# Fitting a nanobody to the surface of CutA

A small alanine near the end of a helix stood out in this site on the divalent-cation tolerance protein CutA, from Desulfomicrobiaceae. The starting nanobody gathered CDR2 and framework residues around it, while CDR3 reached across the following loop to nearby strands.

Target sequence: MAAHVILYVTVPDEATAKTVGRALLENREAACVNILPGMRSMYWWEDAIEEAQEVVLVVKTCRHVVEAARQRIVAMHPYAVPCVIGWDMHYGHPPFLEWLEDQCAAAHQG

Starting nanobody: QVQLVESGGGLVQAGGSLRLSCTASGRTSSIHKMAWFRQAPGKEREFLATVWWSDGSTYYMDSVKGRFTISRDKGKNTVYLQMDSLKPEDTAVYYCTAVEDRPKSDPYWGQGTQVTVSS

This is the structural model for those sequences.
């Protein structure tokens, strides 16, 4: 399992993205977050395709804190079953990856 | 439709305690979880704690862990926030929210209750 992880999180609005992102950073459960507005989702619900306008929150973090990050995101999230999915970073600029590890090294819940 | 009404706010001295209540009415059988947020003047809204409706499990932000307790009473459709060891920096409008057991629905918000902690 890779030491560096990206989480892809969808939230209903930018205010939620900022609130969640700040909490992850303050608790050293992420090194940085990206907030990408203007996302449209489509999904099945009760035999109909529904649409929503949402925001993507991308979380750059480390393996040793990612479960704590997931738990915080879910607890703070306004959806019952929020999208919080992730994949391993198999390649990255070495100084950036080192910086990422440094930001997550002081995790309070690790 | 779910309507939320907070109560229990007020003025309290530092070191004191308050218990906030938030009662849900309307279509409450679909509630998945409830939470408390607060917003101080000039600051962004802050998440405090969540309680999951079915089993009563909880999650707290570090800033309030050990001082605040979230709980719920399913029979009264009410969530509580017991706030102990209050500090002036806890001064804010406190909001409750309810999340329905449905993907991607907007949460319901109460109108808020003011808590003021004097030094």
């Amino acid at each position: 399992m890779a030491a560096h992880v990206i989480l892809y999180v969808t939230v209903p609005d930018e205010a939620t993205a900022k609130t969640v992102g700040r909490a992850l950073l303050e608790n050293r459960e992420a090194a940085c977050v990206n907030i990408l507005p203007g996302m449209r989702s489509m999904y099945w619900w009760e035999d109909a395709i529904e649409e929503a306008q949402e925001v993507v929150l991308v979380v750059k973090t480390c393996r040793h804190v990612v479960e704590a990050a997931r738990q915080r995101i879910v607890a703070m999230h306004p959806y019952a079953v929020p999208c919080v999915i992730g994949w391993d970073m198999h390649y990255g600029h070495p100084p950036f990856l080192e910086w990422l590890e440094d930001q997550c090294a002081a995790a309070h819940q690790g | 439709q779910v309507q939320l009404v907070e109560s229990g706010g007020g003025l309290v001295q530092a070191g004191g305690s308050l218990r906030l209540s938030c009662t849900a009415s309307g279509r409450t059988s679909s509630i998945h979880k409830m939470a408390w947020f607060r917003q101080a003047p000039g600051k962004e809204r802050e998440f405090l704690a969540t309680v999951w409706w079915s089993d009563g499990s909880t999650y707290y932000m570090d800033s309030v862990k050990g001082r605040f307790t979230i709980s719920r009473d399913k029979g009264k459709n009410t969530v509580y926030l017991q706030m102990d060891s209050l500090k002036p920096e806890d001064t804010a409008v406190y909001y409750c929210t309810a999340v329905e057991d449905r993907p991607k629905s907007d949460p319901y918000w109460g109108q808020g209750t003011q808590v003021t902690v004097s030094s």

All structures and outcomes here were predicted by a structural model, so they are plausible but untested by experiment. Numbering runs sequentially along each chain and follows no antibody scheme. Each round added a mutation to the current lead, the best design up to that point.

## The strands and the helix end

Round 1 tried K104E in CDR3. The lysine lay against target Y43 and Y79 and formed a salt bridge with target E54. Versus the current lead, the variant was predicted to bind worse. It could not be placed reliably on the target, but the reversal probably turned an attraction to E54 into repulsion.

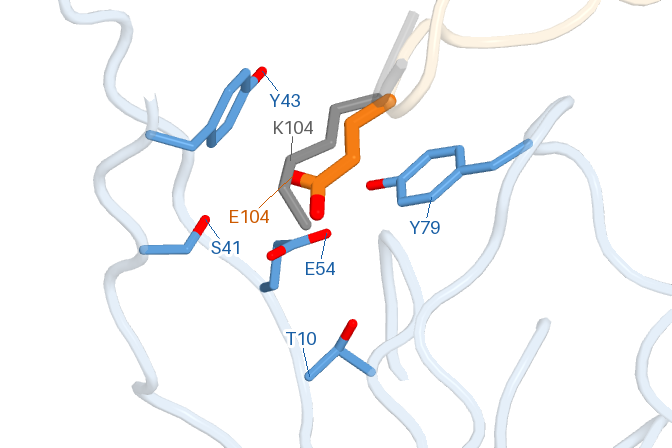
K104E near target Y43, E54 and Y79, with the old side chain gray, the new one orange and target residues blue. Dashes in these pictures mark polar contacts in a single prediction; some don't hold up in repeat predictions, and the text doesn't count them.

Round 2 tested K33Q in CDR1, where the lysine hydrogen-bonded to the backbone of target V74 and H77. Engineered into the current lead, the mutation greatly loosened predicted binding. No dependable pose emerged. Helix ends expose carbonyl oxygens that welcome a positive charge, which glutamine lacks, and this may explain the loss.

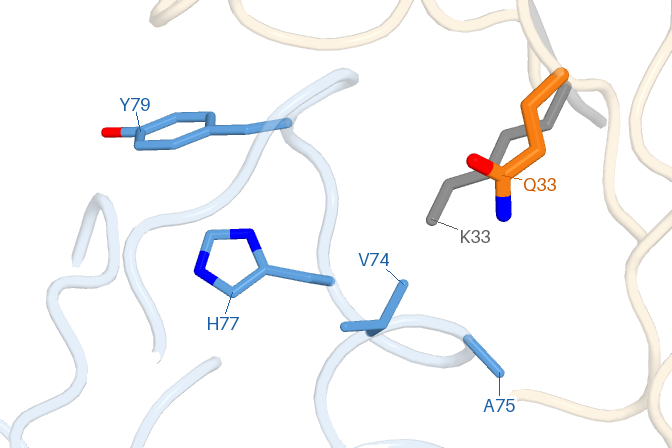
K33Q beside target V74, A75, H77 and Y79.

Round 3 made D101N at a CDR3 aspartate that only grazed target A80. The change was about neutral for modelled binding and was not kept. Asparagine stayed equally peripheral, suggesting that the charge mattered little there.

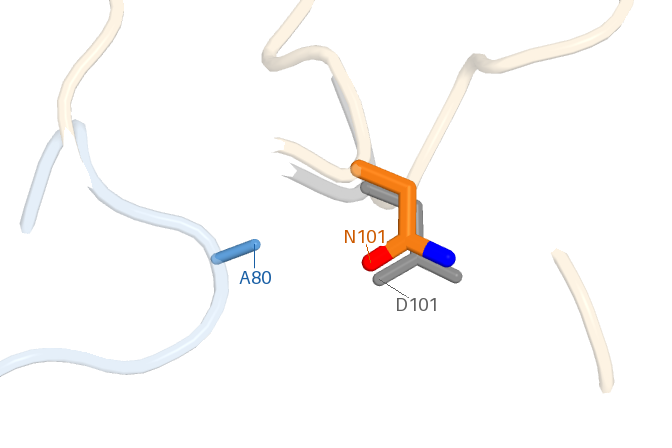
D101N with target A80.

Round 4 introduced W52L in CDR2, replacing a tryptophan that rested on target A75, the alanine at the helix end. The computed consequence for complex formation was a loss. The variant's placement was uncertain, though leucine may have been too small to cover the alanine as the broad ring had.

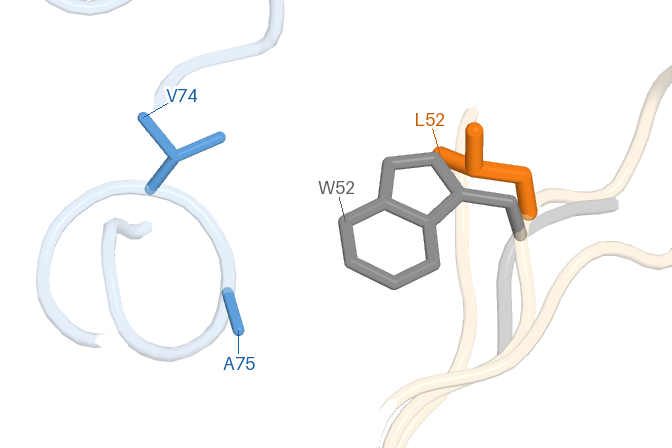
W52L next to target V74 and A75.

Round 5 tried K33M, again replacing the lysine bonded to the backbone of target V74 and H77. The prediction flagged a possible large loss of affinity. The model settled on no trustworthy arrangement. Methionine has much of lysine's length but cannot donate side-chain hydrogen bonds, so shape alone seemed insufficient.

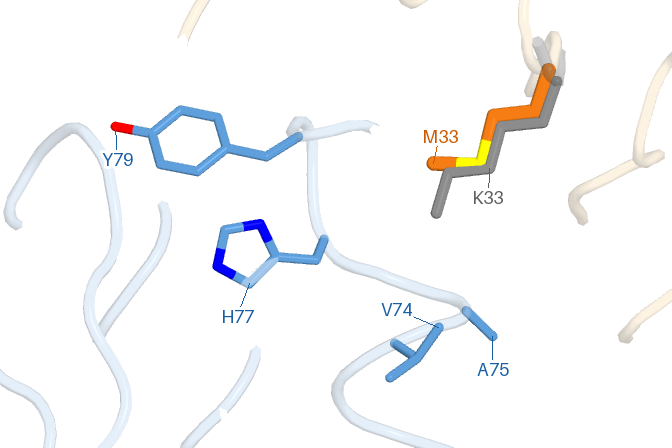
K33M beside target V74, A75, H77 and Y79.

## The target's loops and strand tryptophan

Round 6 brought H32F to CDR1, where the histidine leaned on target A80 and hydrogen-bonded to its backbone. Compared with the current lead, still the starting nanobody, the variant was expected to bind better, and it became the new lead. Phenylalanine kept the packing without the hydrogen bond, and binder P103 gained contact with target Y43. A nonpolar ring plausibly suited the alanine's methyl group better than a polar one.

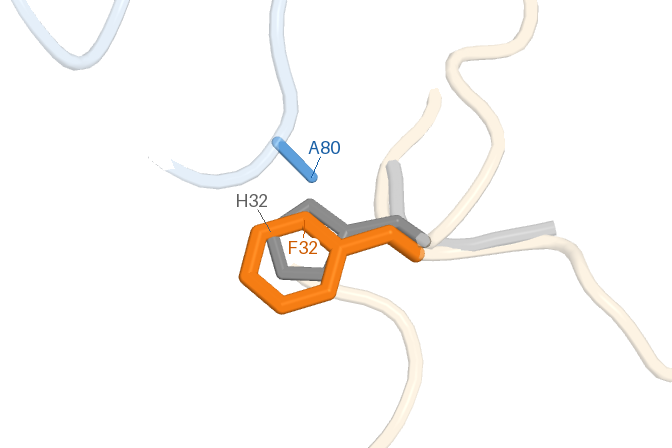
H32F with target A80.

Round 7 tested R102Q in CDR3. The arginine lay against target W45 and formed a salt bridge with target E50. Built into the current lead, the mutation roughly preserved predicted binding and was not adopted. Glutamine still met W45, so the lost salt bridge appeared dispensable, as ion pairs exposed to water often are.

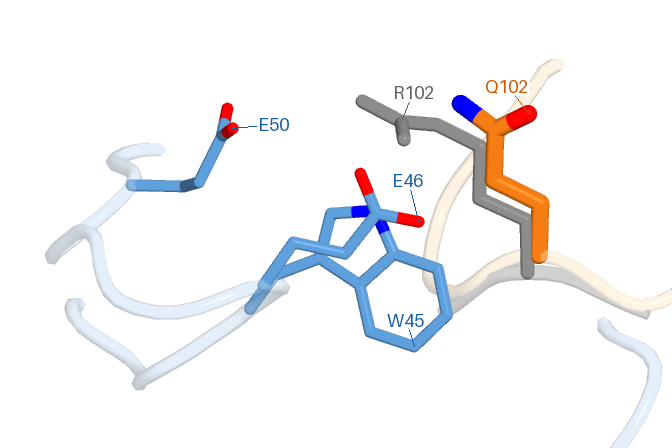
R102Q near target W45, E46 and E50.

Round 8 made P107A at a CDR3 proline that sat against target P78. The change helped modelled binding and was carried forward. Alanine retained that contact, while binder D106 now reached target P12 and came close to the like-charged target D13. Removing proline's backbone constraint may have let the loop settle closer.

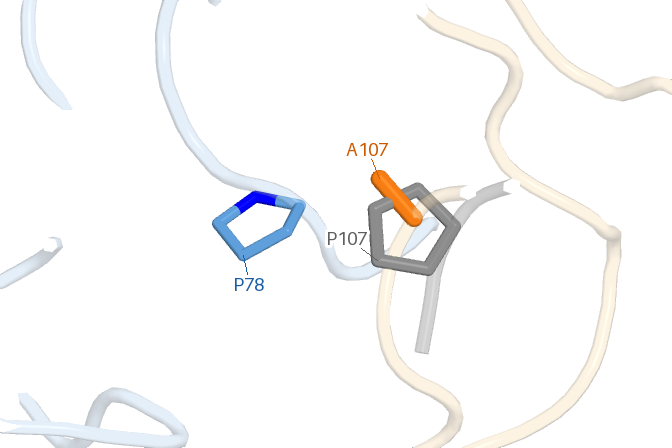
P107A beside target P78.

Round 9 applied D106N to that aspartate, which touched target P12 near the negative charge of target D13. The predicted consequence for complex formation was a gain, and the mutation joined the lead. Asparagine stayed on P12 and hydrogen-bonded to D13, and binder framework residue E44 picked up contact with target R22. The likely benefit was replacing repulsion with a hydrogen bond at almost unchanged size.

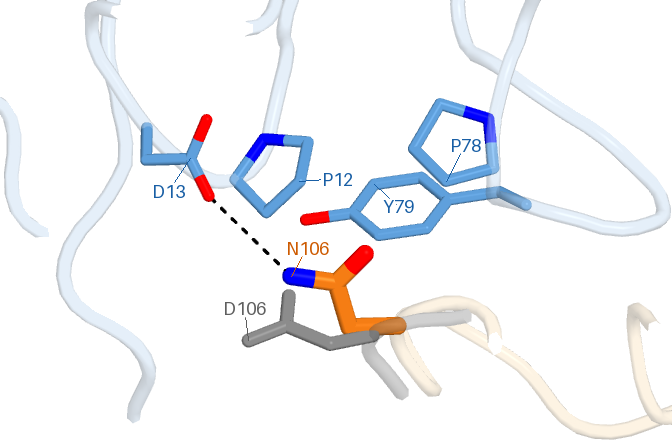
D106N among target P12, D13, P78 and Y79.

Round 10 tried D101I, where the aspartate still only brushed target A80. The model flagged it as possibly making no difference to affinity, and the lead was unchanged. Isoleucine made no more contact than aspartate or asparagine had, so a hydrophobic side chain apparently found little to bury itself against.

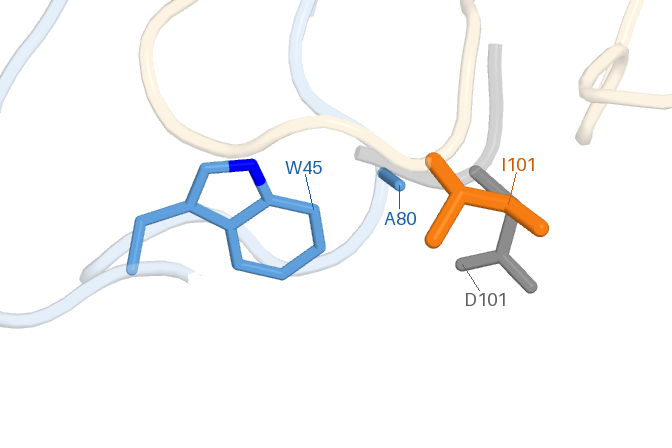
D101I with target W45 and A80.

## The helix and its backbone

Round 11 tested K33W. By then the lysine hydrogen-bonded to the backbone of target A75 as well as V74 and H77. Versus the current lead, the variant was predicted to bind far worse. Its position on the target remained unresolved. Bulk may have contributed, but the feature missing from glutamine, methionine and tryptophan alike was lysine's charged amino group.

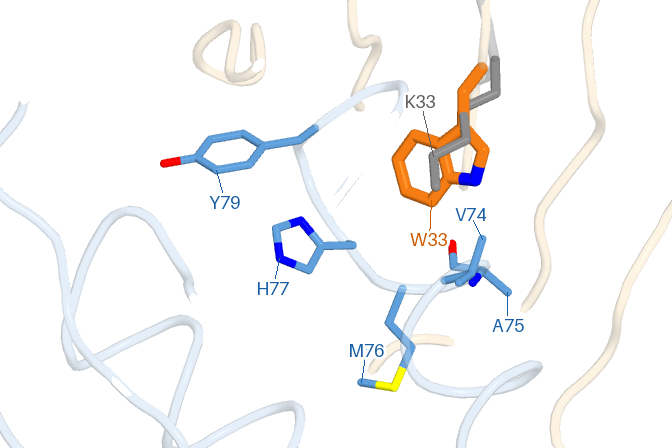
K33W, with the variant laid onto the earlier design's pose, near target V74, A75, M76 and H77.

Round 12 introduced T50Y in CDR2, where the threonine touched target A75 and hydrogen-bonded to its backbone. Placed in the current lead, the mutation sharply weakened computed binding. There was no reliable complex to inspect, but tyrosine probably could not fit where a short side chain had held its hydroxyl against the helix.

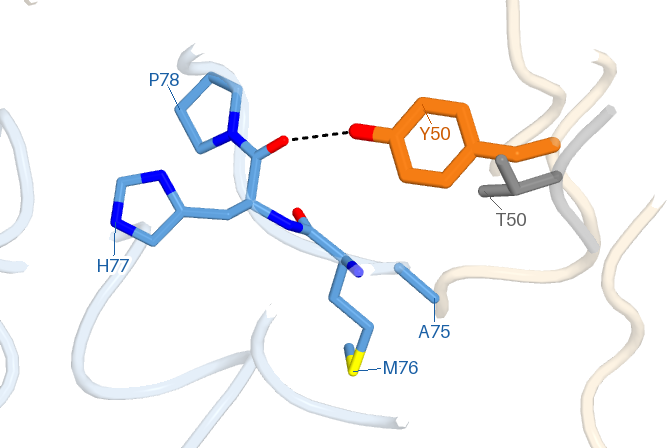
T50Y beside target A75, M76, H77 and P78.

Round 13 made Y59P in CDR2. The tyrosine spread over target Q71, R72 and A75 and hydrogen-bonded to R72. The change badly hurt predicted binding. Proline reached only A75, and although binder F37 gained contact with target T19, binder N106 lost its bond to target D13. Losing the ring and hydroxyl was a likely cause, and proline may also have distorted the backbone.

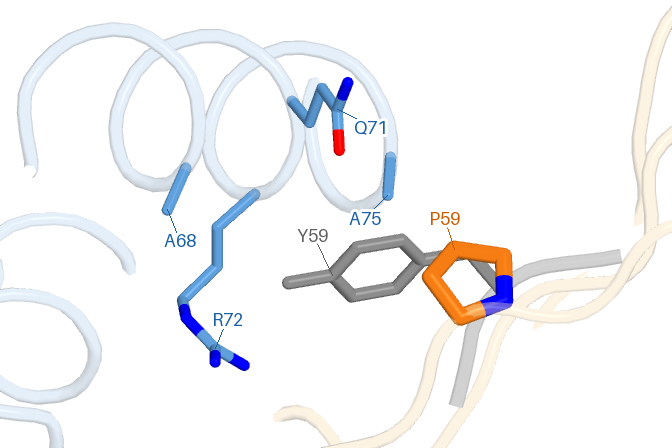
Y59P with target A68, Q71, R72 and A75.

## Around the loop after the helix

Round 14 tried S105W at a CDR3 serine that scarcely met target P78 and Y79. For complex formation, the modelled result was a loss. Tryptophan engaged them no further, while binder T50 lost its packing on target A75, binder K104 its packing on target E54, and binder N106 its bond to target D13. The added bulk seemed to unsettle existing contacts without supplying its own.

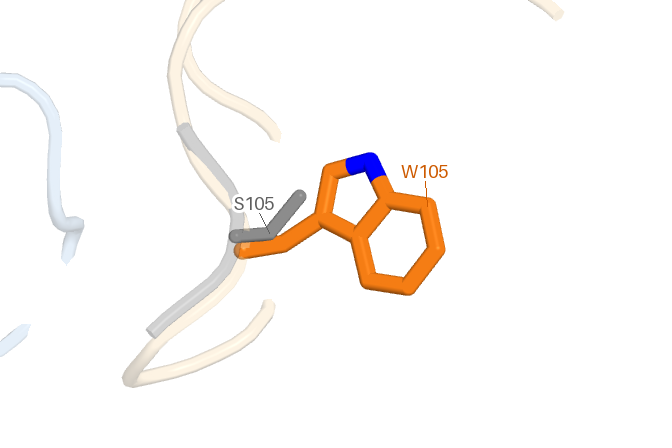
S105W, with no target residue close enough to be drawn.

Round 15 tested F32L, replacing the phenylalanine that rested on target A80. The prediction pointed to a possible affinity loss. Leucine still touched A80, but packing disappeared between binder E44 and target R22, binder T50 and target A75, and binder K104 and target E54. Since phenylalanine outperformed both histidine and leucine, the position appeared to prefer a side chain that was both aromatic and nonpolar.

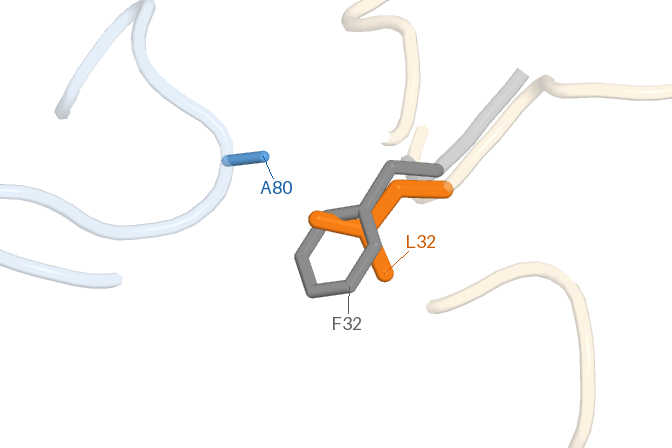
F32L with target A80.

Round 16 introduced T50W at the threonine that lay against target A75 and bonded to its backbone. Relative to the current lead, the variant was expected to bind far worse. Tryptophan bonded instead to the backbone of target M76 and leaned on M76 and P78. Binder K33 lost its bond to target V74 and binder F47 left target A75, while new contacts included a salt bridge from binder E44 to target K18. As with tyrosine, the ring was probably too large, and the rearranged contacts did not appear to compensate.

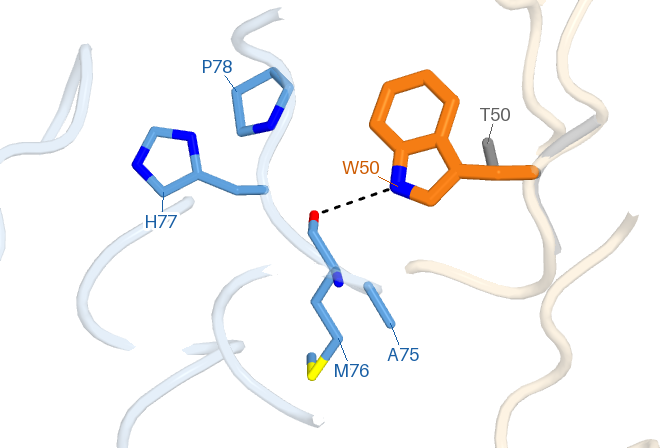
T50W, with the old binder laid onto the new pose, near target A75, M76, H77 and P78.

Round 17 made P103A at a CDR3 proline that sat on target W45. Engineered into the current lead, the mutation left predicted binding about the same and was not retained. Alanine touched both target Y43 and W45, while binder E44 lost contact with target R22. The proline ring seemed unnecessary for meeting this aromatic patch.

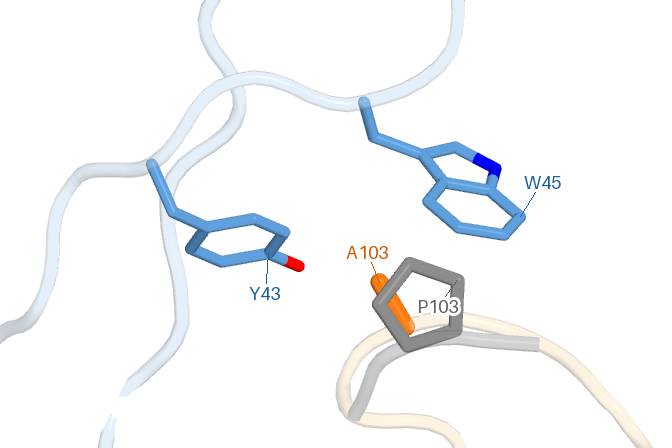
P103A beside target Y43 and W45.

## The whole interface

The best design was H32F+D106N+P107A, which was predicted to bind far better than the starting nanobody, with a confidently modelled interface.

Final nanobody: QVQLVESGGGLVQAGGSLRLSCTASGRTSSIFKMAWFRQAPGKEREFLATVWWSDGSTYYMDSVKGRFTISRDKGKNTVYLQMDSLKPEDTAVYYCTAVEDRPKSNAYWGQGTQVTVSS

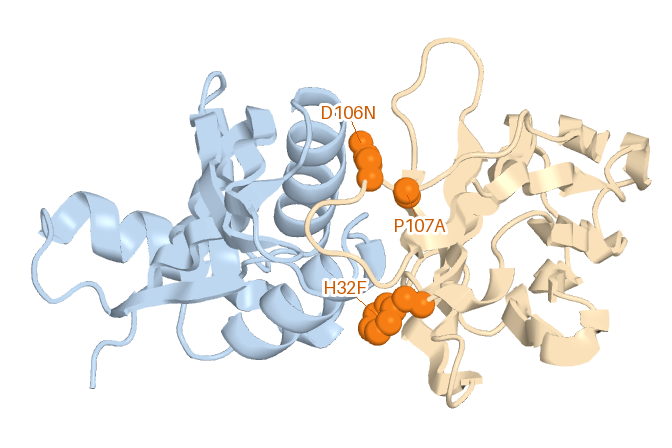
The final complex, with the target pale blue, the binder pale orange and the side chains of H32F+D106N+P107A as orange spheres.

At the target's helix end, the predictions favored lysine at binder position 33 to bond with the backbone, and a small hydrogen-bonding threonine at 50. Around target A75 they favored the aromatic side chains of binder W52 and Y59. Binder F47 and V99 also lay against the helix and the following loop, respectively, but were never varied.

Beyond the helix, they favored a nonpolar aromatic ring at binder position 32 against target A80, and a positive side chain at 104 facing target E54. They also preferred a neutral amide at binder position 106 beside target D13, and alanine over proline at 107 against target P78. Binder positions 101, 102 and 103 tolerated the substitutions tried without benefiting from them.

The predictions argued against replacing binder K33, putting large rings at 50 or 105, shrinking the aromatics at 32 or 52 to leucine, introducing proline at 59, and pointing acidic side chains toward target D13 or E54.